# A Nanobody Interface on a Clostridiaceae Lamin Tail Domain

The nanobody covers a surface formed mainly by the C-terminal strands of a lamin tail domain from Clostridiaceae, where valines and phenylalanines lie beside a cluster of acidic residues.

Target sequence: METATSNTGIVISDIDKVGEIVTIKNTSGVDVNLEGWTLVSVTGDQRYTFGDFVIKAGASITIASGKSEGDIKWCAANIWNNSGDDFGVLMDDKGSVFSSFED

Starting binder sequence: QVQLQESGGGLVQAGGSLRLSCTASGRTFSIRSMGWFRQAPGKEREFVATVFLRGGFTDYADSVKGRFTISRDNAKNTVYLQMNSLKPEDTAVYYCAARVRRIMSGRYDYDYWGQGTQVTVSS

Predicted complex (target, then binder):
Amino acid sequence: METATSNTGIVISDIDKVGEIVTIKNTSGVDVNLEGWTLVSVTGDQRYTFGDFVIKAGASITIASGKSEGDIKWCAANIWNNSGDDFGVLMDDKGSVFSSFED
Amino acid sequence: QVQLQESGGGLVQAGGSLRLSCTASGRTFSIRSMGWFRQAPGKEREFVATVFLRGGFTDYADSVKGRFTISRDNAKNTVYLQMNSLKPEDTAVYYCAARVRRIMSGRYDYDYWGQGTQVTVSS
């Protein structure tokens, strides 16, 4: 049972290691601003900090690395394919872990 | 199936320390994270701490950061909660939980729960 926080519905729904795309879904009933949130590739300790970006209620967004394109481009380097593991963590702006994805 | 058994609760003076243990049995190879939660009388169950078995990544509630440490002994399928600088507001039943699902949706997204161990901190 979740305590009152708007980020309980923000979920890493997929990590495509080879395709270098992470999908994040807002399963809550409210829009959430991801500013200050961090997506972490745990094995390599590689981190993406979101800027001012609102994920609409019910929406999914993609974060791309390597050669891939998505709603947000993290970087040109491979993040997931190079790390060897699909283990991602999503932290809110206070550093609390509210979602993870493992292969 | 995973079964969880907590131990180590008790009565302690404010400022004191306790160490809780939780031993997992059954399909323990499927466990991806283990955590501690607590529930005081008349209150909602609240997140305390978690450890991800892969990589050892940990997370803590703000109210316990710096005072509590979660750790795991993989050889014994046991997770520990070291509780230092205890306060009367830490008084609660403490529950161990285990997650086997690949995707964690929130801090409370755990599949198996122990029966709990009482911690009482007197002033």
């Amino acid at each position: 049972m979740e305590t009152a926080t708007s980020n309980t519905g923000i979920v890493i729904s997929d990590i495509d290691k080879v395709g270098e795309i992470v999908t994040i879904k807002n399963t809550s009933g409210v829009d959430v601003n991801l500013e200050g949130w961090t997506l972490v590739s745990v094995t390599g300790d590689q981190r993406y900090t979101f800027g001012d970006f609102v994920i609409k209620a019910g929406a999914s967004i993609t974060i791309a690395s390597g050669k891939s394109e998505g709603d947000i481009k993290w970087c040109a380097a491979n993040i997931w394919n190079n790390s060897g593991d699909d283990f991602g963590v999503l932290m809110d702006d206070k550093g609390s872990v509210f979602s993870s994805f493992e292969d | 199936q995973v079964q969880l058994q907590e131990s180590g609760g008790g009565l302690v003076q404010a400022g004191g320390s306790l160490r809780l243990s939780c031993t997992a049995s059954g399909r323990t190879f499927s466990i991806r994270s283990m955590g501690w939660f607590r529930q005081a009388p008349g209150k909602e169950r609240e997140f305390v701490a978690t450890v991800f078995l892969r990589g050892g990544f940990t997370d803590y509630a703000d109210s316990v950061k710096g005072r509590f440490t979660i750790s795991r002994d993989n050889a014994k399928n046991t997770v520990y909660l070291q509780m230092n600088s205890l306060k009367p507001e830490d008084t609660a039943v403490y529950y161990c939980a285990a997650r086997v699902r690949r995707i964690m949706s929130g801090r409370y997204d755990y599949d198996y729960w122990g029966q709990g161990t009482q911690v009482t901190v007197s002033s």

Initially, the binder's CDR2 rests against target F87, V89 and V97, while CDR3 forms backbone hydrogen bonds along target F98 to E102. Numbering is sequential along each chain and follows no antibody scheme. All structures and effects on binding come from computation rather than experiment.

## 1. R54K

R54K is predicted to be binding-neutral and is not retained. In CDR2, lysine preserves the salt bridge to target D85 and the packing against F87, but loses the bridge to D103. That second bridge appears dispensable.

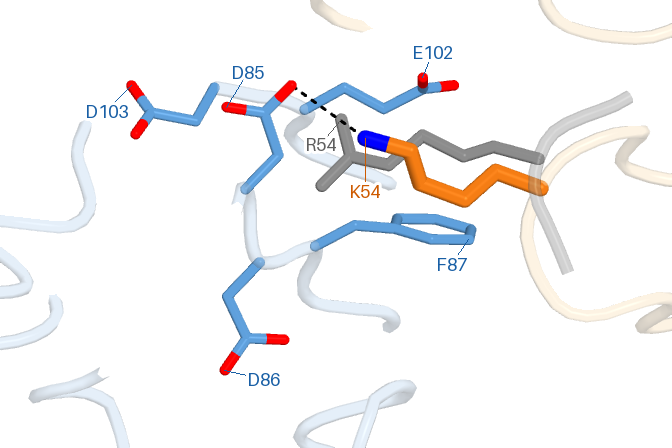
R54K near target D85, F87 and D103, with the old side chain gray, the new one orange and target residues blue. These views use one predicted model apiece and draw its polar contacts as dashes; the discussion ignores those that don't recur across predictions.

## 2. F52Y/S105P

When F52Y/S105P is introduced into the starting binder, predicted binding declines. In CDR2, tyrosine still meets target F87 and S100 but loses V97. In CDR3, proline packs against target V11, which serine only grazes, while binder M104 and R107 both lose their packing with target F98. Either the added hydroxyl or a stiffer loop could be responsible.

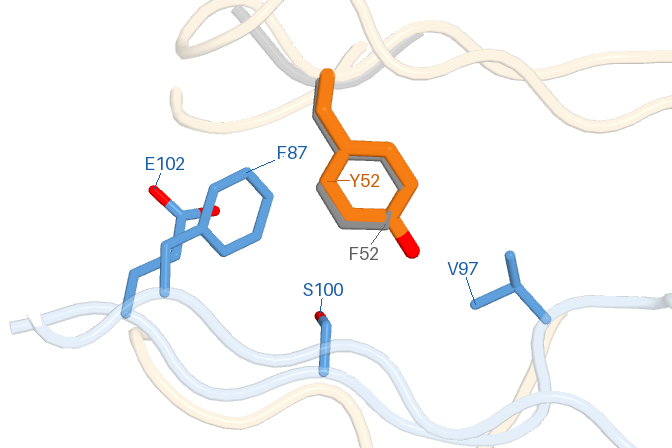
F52Y beside target F87, V97 and S100.

## 3. F57K/R102S

With F57K/R102S, the binder's computed affinity falls. Lysine in CDR2 still touches target V89 but brings a positive charge near target R47. Serine in CDR3 keeps the backbone hydrogen bond to target E102 without arginine's packing along F101 to D103. Repulsion and lost packing may both contribute.

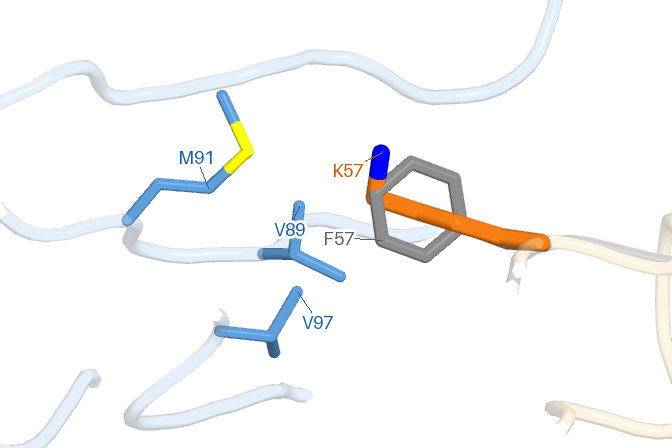
F57K beside target V89, M91 and V97.

## 4. V100G/M104E

The binder is altered by V100G/M104E, and its modelled grip is greatly loosened. Of these CDR3 residues, V100 has no stable target contact, whereas M104 lies against target V97, F98 and S99. The variant cannot be placed reliably, so its contacts are unknown. Charge at a largely nonpolar site and added flexibility from glycine are both plausible costs.

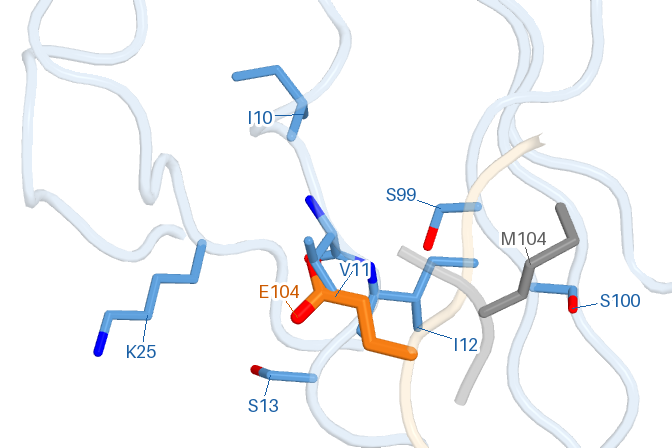
M104E laid onto the earlier pose, near target V11, S99 and S100.

## 5. R102K

The R102K variant is predicted to outperform the starting binder and becomes the best design so far. Lysine retains the packing along target F101 to D103 and the backbone pairing with E102, though arginine's additional hydrogen bond disappears. Binder R32 and R54 make new contacts with target E102, while binder R32, R54 and R99 lose salt bridges. This mixed exchange does not clearly explain the gain.

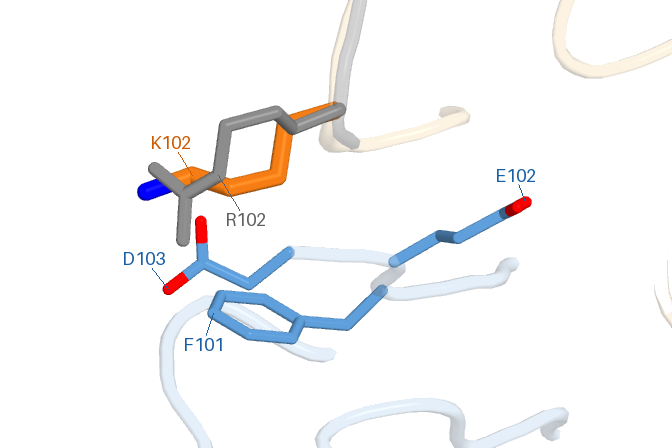
R102K alongside target F101, E102 and D103.

## 6. F52P/D59E

F52P/D59E is a predicted loss for binding relative to design 5. Proline gives up the aromatic ring's contacts with target F87, V97 and S100. Further along CDR2, glutamate touches target V97 but lacks aspartate's hydrogen bond to that backbone and its contact with S96. Both substitutions remove interactions, so neither can be singled out.

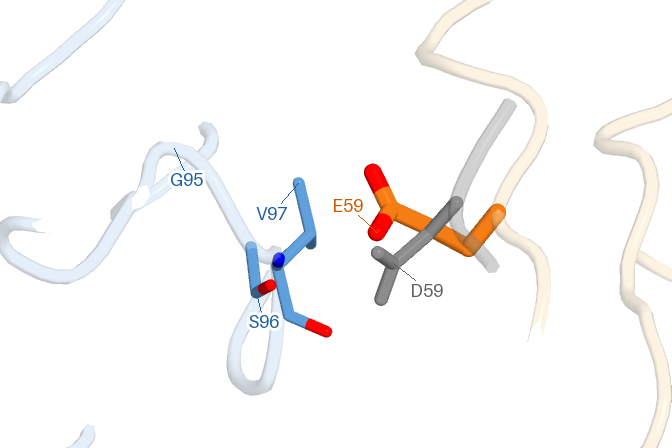
D59E near target G95, S96 and V97.

## 7. F57I/D59Y

When F57I/D59Y is introduced into design 5, predicted binding improves, and the pair is carried forward. The pose shifts: isoleucine meets target V42 instead of V89, and tyrosine trades aspartate's hydrogen bond for packing across target V89, M91 and V97. Binder F47, in the framework, also reaches target S96 and V97. Broader nonpolar coverage may explain the joint gain.

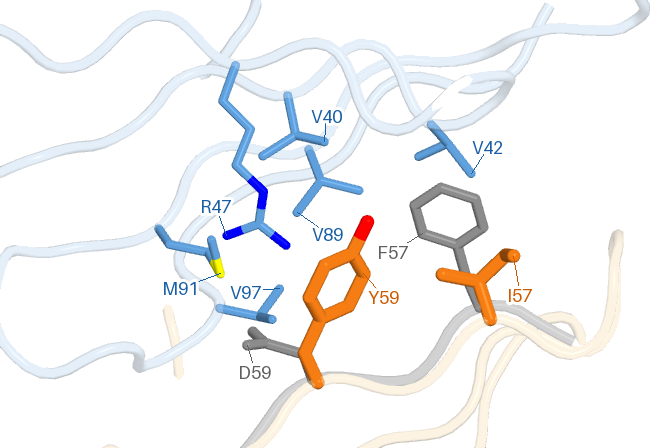
F57I/D59Y near target V42, V89, M91 and V97, with the old binder laid onto the new pose.

## 8. M104L/R107L

With M104L/R107L, computed affinity holds steady, leaving design 7 the best design so far. Binder L104 reproduces methionine's packing and backbone bonds at target S99 and S100. Binder L107 stays against target F98 but forfeits the salt bridge to D92. These CDR3 positions may rely more on backbone pairing and packing than on charge.

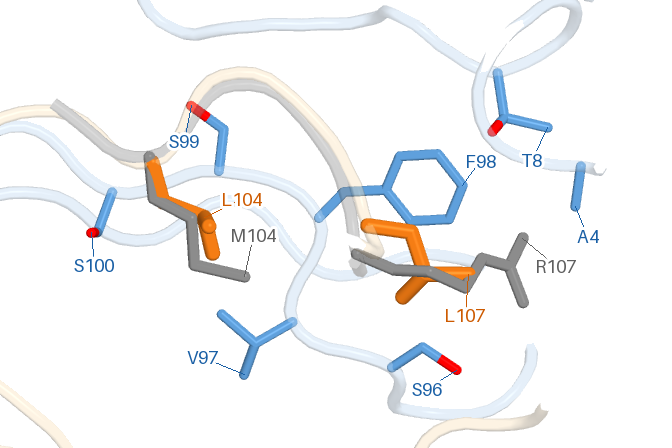
M104L/R107L along target S96 to S100.

## 9. F52R

F52R sharply loosens the binder's modelled grip. Phenylalanine sits among target F87, V89, V97 and S100, whereas the arginine variant yields no dependable bound structure. This mostly hydrophobic patch probably cannot compensate a charged group for the loss of surrounding water.

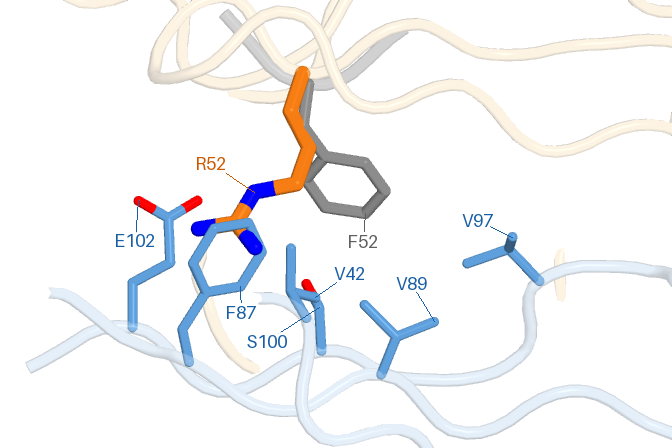
F52R laid onto the earlier pose, among target F87, V89, V97 and S100.

## 10. F52L

The F52L variant is predicted to perform far worse than the best design so far. Leucine reaches only target F87, abandoning V89, V97 and S100, and binder R54 loses its salt bridge to target E102. Hydrophobicity alone therefore seems insufficient, and the site probably needs the breadth of a flat ring.

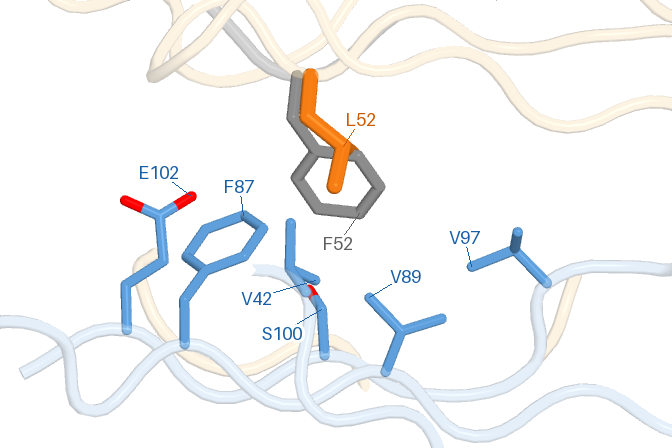
F52L among target F87, V89, V97 and S100.

## 11. T50L/R54M

T50L/R54M is a computed loss for binding. In CDR2, leucine touches target V97 just as threonine does. Methionine remains against target F87 but loses arginine's salt bridges to D85, E102 and D103 and its hydrogen bond to the D86 backbone. Since lysine is tolerated in design 1, the missing charge is a likely cause, although T50L may contribute.

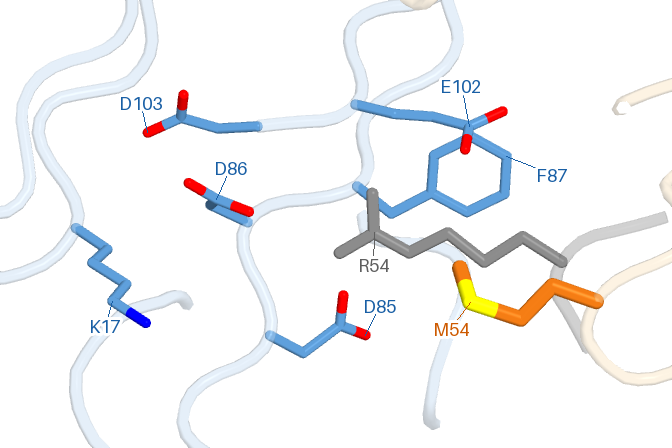
R54M near target D85, F87, E102 and D103.

## 12. I57F/R99S

When I57F/R99S is introduced, predicted binding holds steady, and design 7 stands. The restored phenylalanine keeps the contact with target V42 and adds T43 and F87, while serine in CDR3 loses the salt bridge to target E102. The two effects may each be small, or they may cancel.

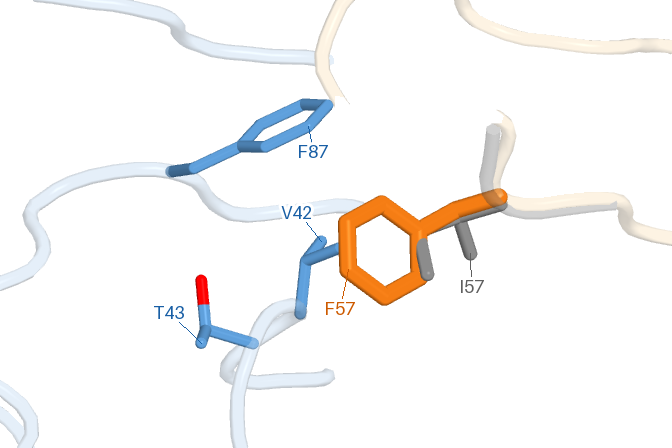
I57F beside target V42, T43 and F87.

## 13. I103M/R107Q

Modifying CDR3 through I103M/R107Q leaves the expected affinity about the same, and the pair is not kept. Methionine takes isoleucine's place against target F101. Glutamine stays against target F98, exchanging the D92 salt bridge for hydrogen bonds to S96 and the F98 backbone, while binder K102 loses its backbone bond to target E102. As in design 8, the charge of binder R107 appears unnecessary.

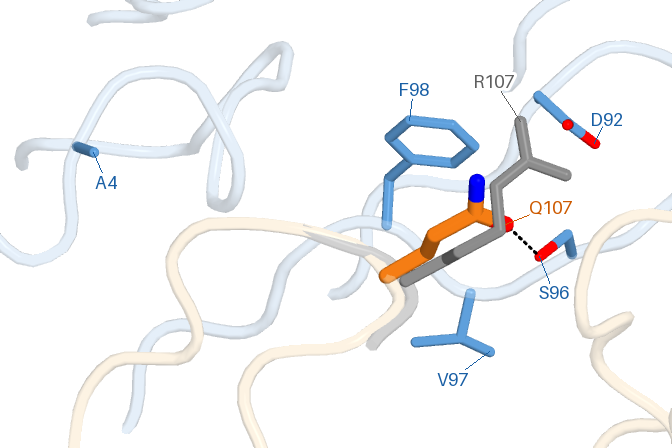
R107Q near target D92, S96 and F98.

## 14. S105L

The binder is altered by S105L, and its modelled grip stays much as it is. Like serine, leucine only brushes target V11 and F98, suggesting that the extra bulk finds no pocket at this CDR3 position. Serine is retained.

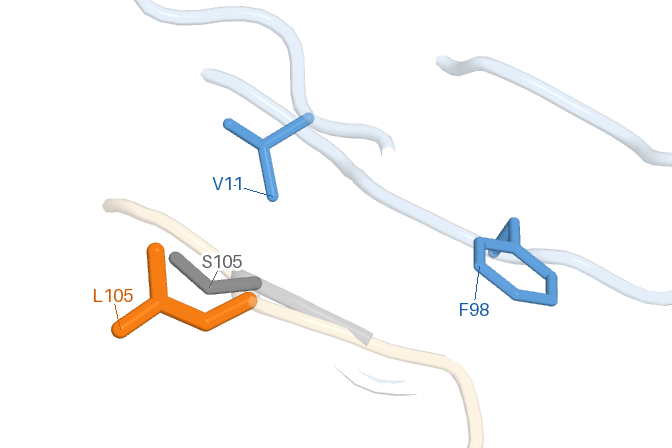
S105L near target V11 and F98.

## 15. F52V/I103Y

The F52V/I103Y variant is predicted to bind far less well than design 7. It replaces both the ring covering target F87, V89 and V97 and the isoleucine against target F101, and no reliable complex emerges. The result for F52L makes the still smaller valine a likely cause, but an effect of tyrosine cannot be excluded.

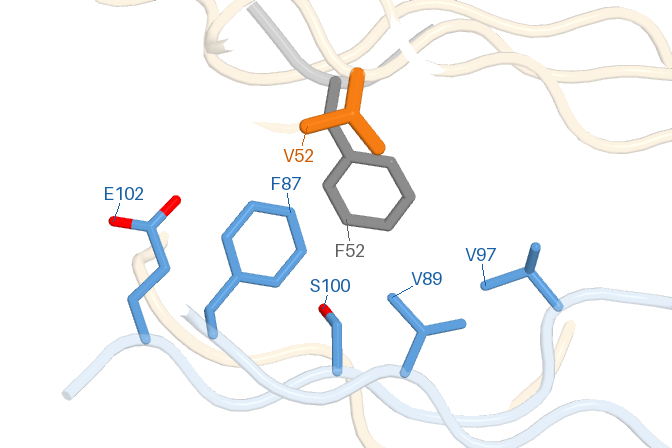
F52V laid onto the earlier pose, near target F87, V89 and V97.

## 16. Y59D/R99G

Y59D/R99G is a predicted gain for binding over design 7 and is retained. The pose shifts again. Aspartate gives up tyrosine's packing with target V89 and M91 but recovers the hydrogen bond to the V97 backbone. Glycine removes a salt bridge to target E102, which binder R32 now engages through packing and a backbone contact, and binder R54 gains a hydrogen bond to target T43. The benefit may lie in this repositioning, and it cannot be assigned to either substitution alone.

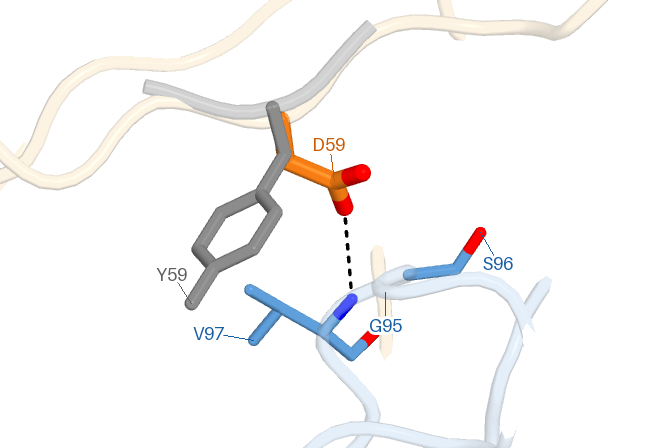
Y59D near target G95, S96 and V97, with the old binder laid onto the new pose.

## The final design and the target's preferences

Design 16 is the best overall, with a confidently modelled interface and far better predicted binding than the starting nanobody. Its net substitutions are F57I/R99G/R102K.

Final binder sequence: QVQLQESGGGLVQAGGSLRLSCTASGRTFSIRSMGWFRQAPGKEREFVATVFLRGGITDYADSVKGRFTISRDNAKNTVYLQMNSLKPEDTAVYYCAAGVRKIMSGRYDYDYWGQGTQVTVSS

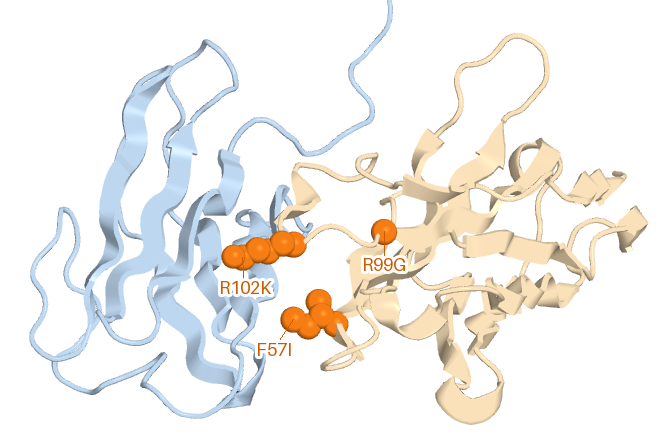
The final complex, with the target pale blue, the binder pale orange and side chains that differ from the start as orange spheres.

Above all, the predictions favor phenylalanine at binder position 52, spanning target F87, V97 and S100. They also appear to favor a positive residue at position 54, facing the acidic cluster, and a hydrophobic one at 57, near target V42 and V89. Binder position 59 seems to depend on context, since aspartate and tyrosine each feature in an improved design.

In CDR3, the favored arrangement pairs the backbone of binder residues 102, 104 and 106 with target E102, S100 and F98. Lysine is preferred to arginine at binder position 102, and methionine or leucine suits 104. Binder position 107 tolerates uncharged replacements, and 99 need not supply a salt bridge.

The predictions argue most directly against leucine or arginine at binder position 52, and every other replacement tried there also belongs to a poorer design. With less certainty, because the evidence comes from paired substitutions, they discourage neutralizing binder position 54, placing lysine at 57, shortening 102 to serine or introducing an acid at 104.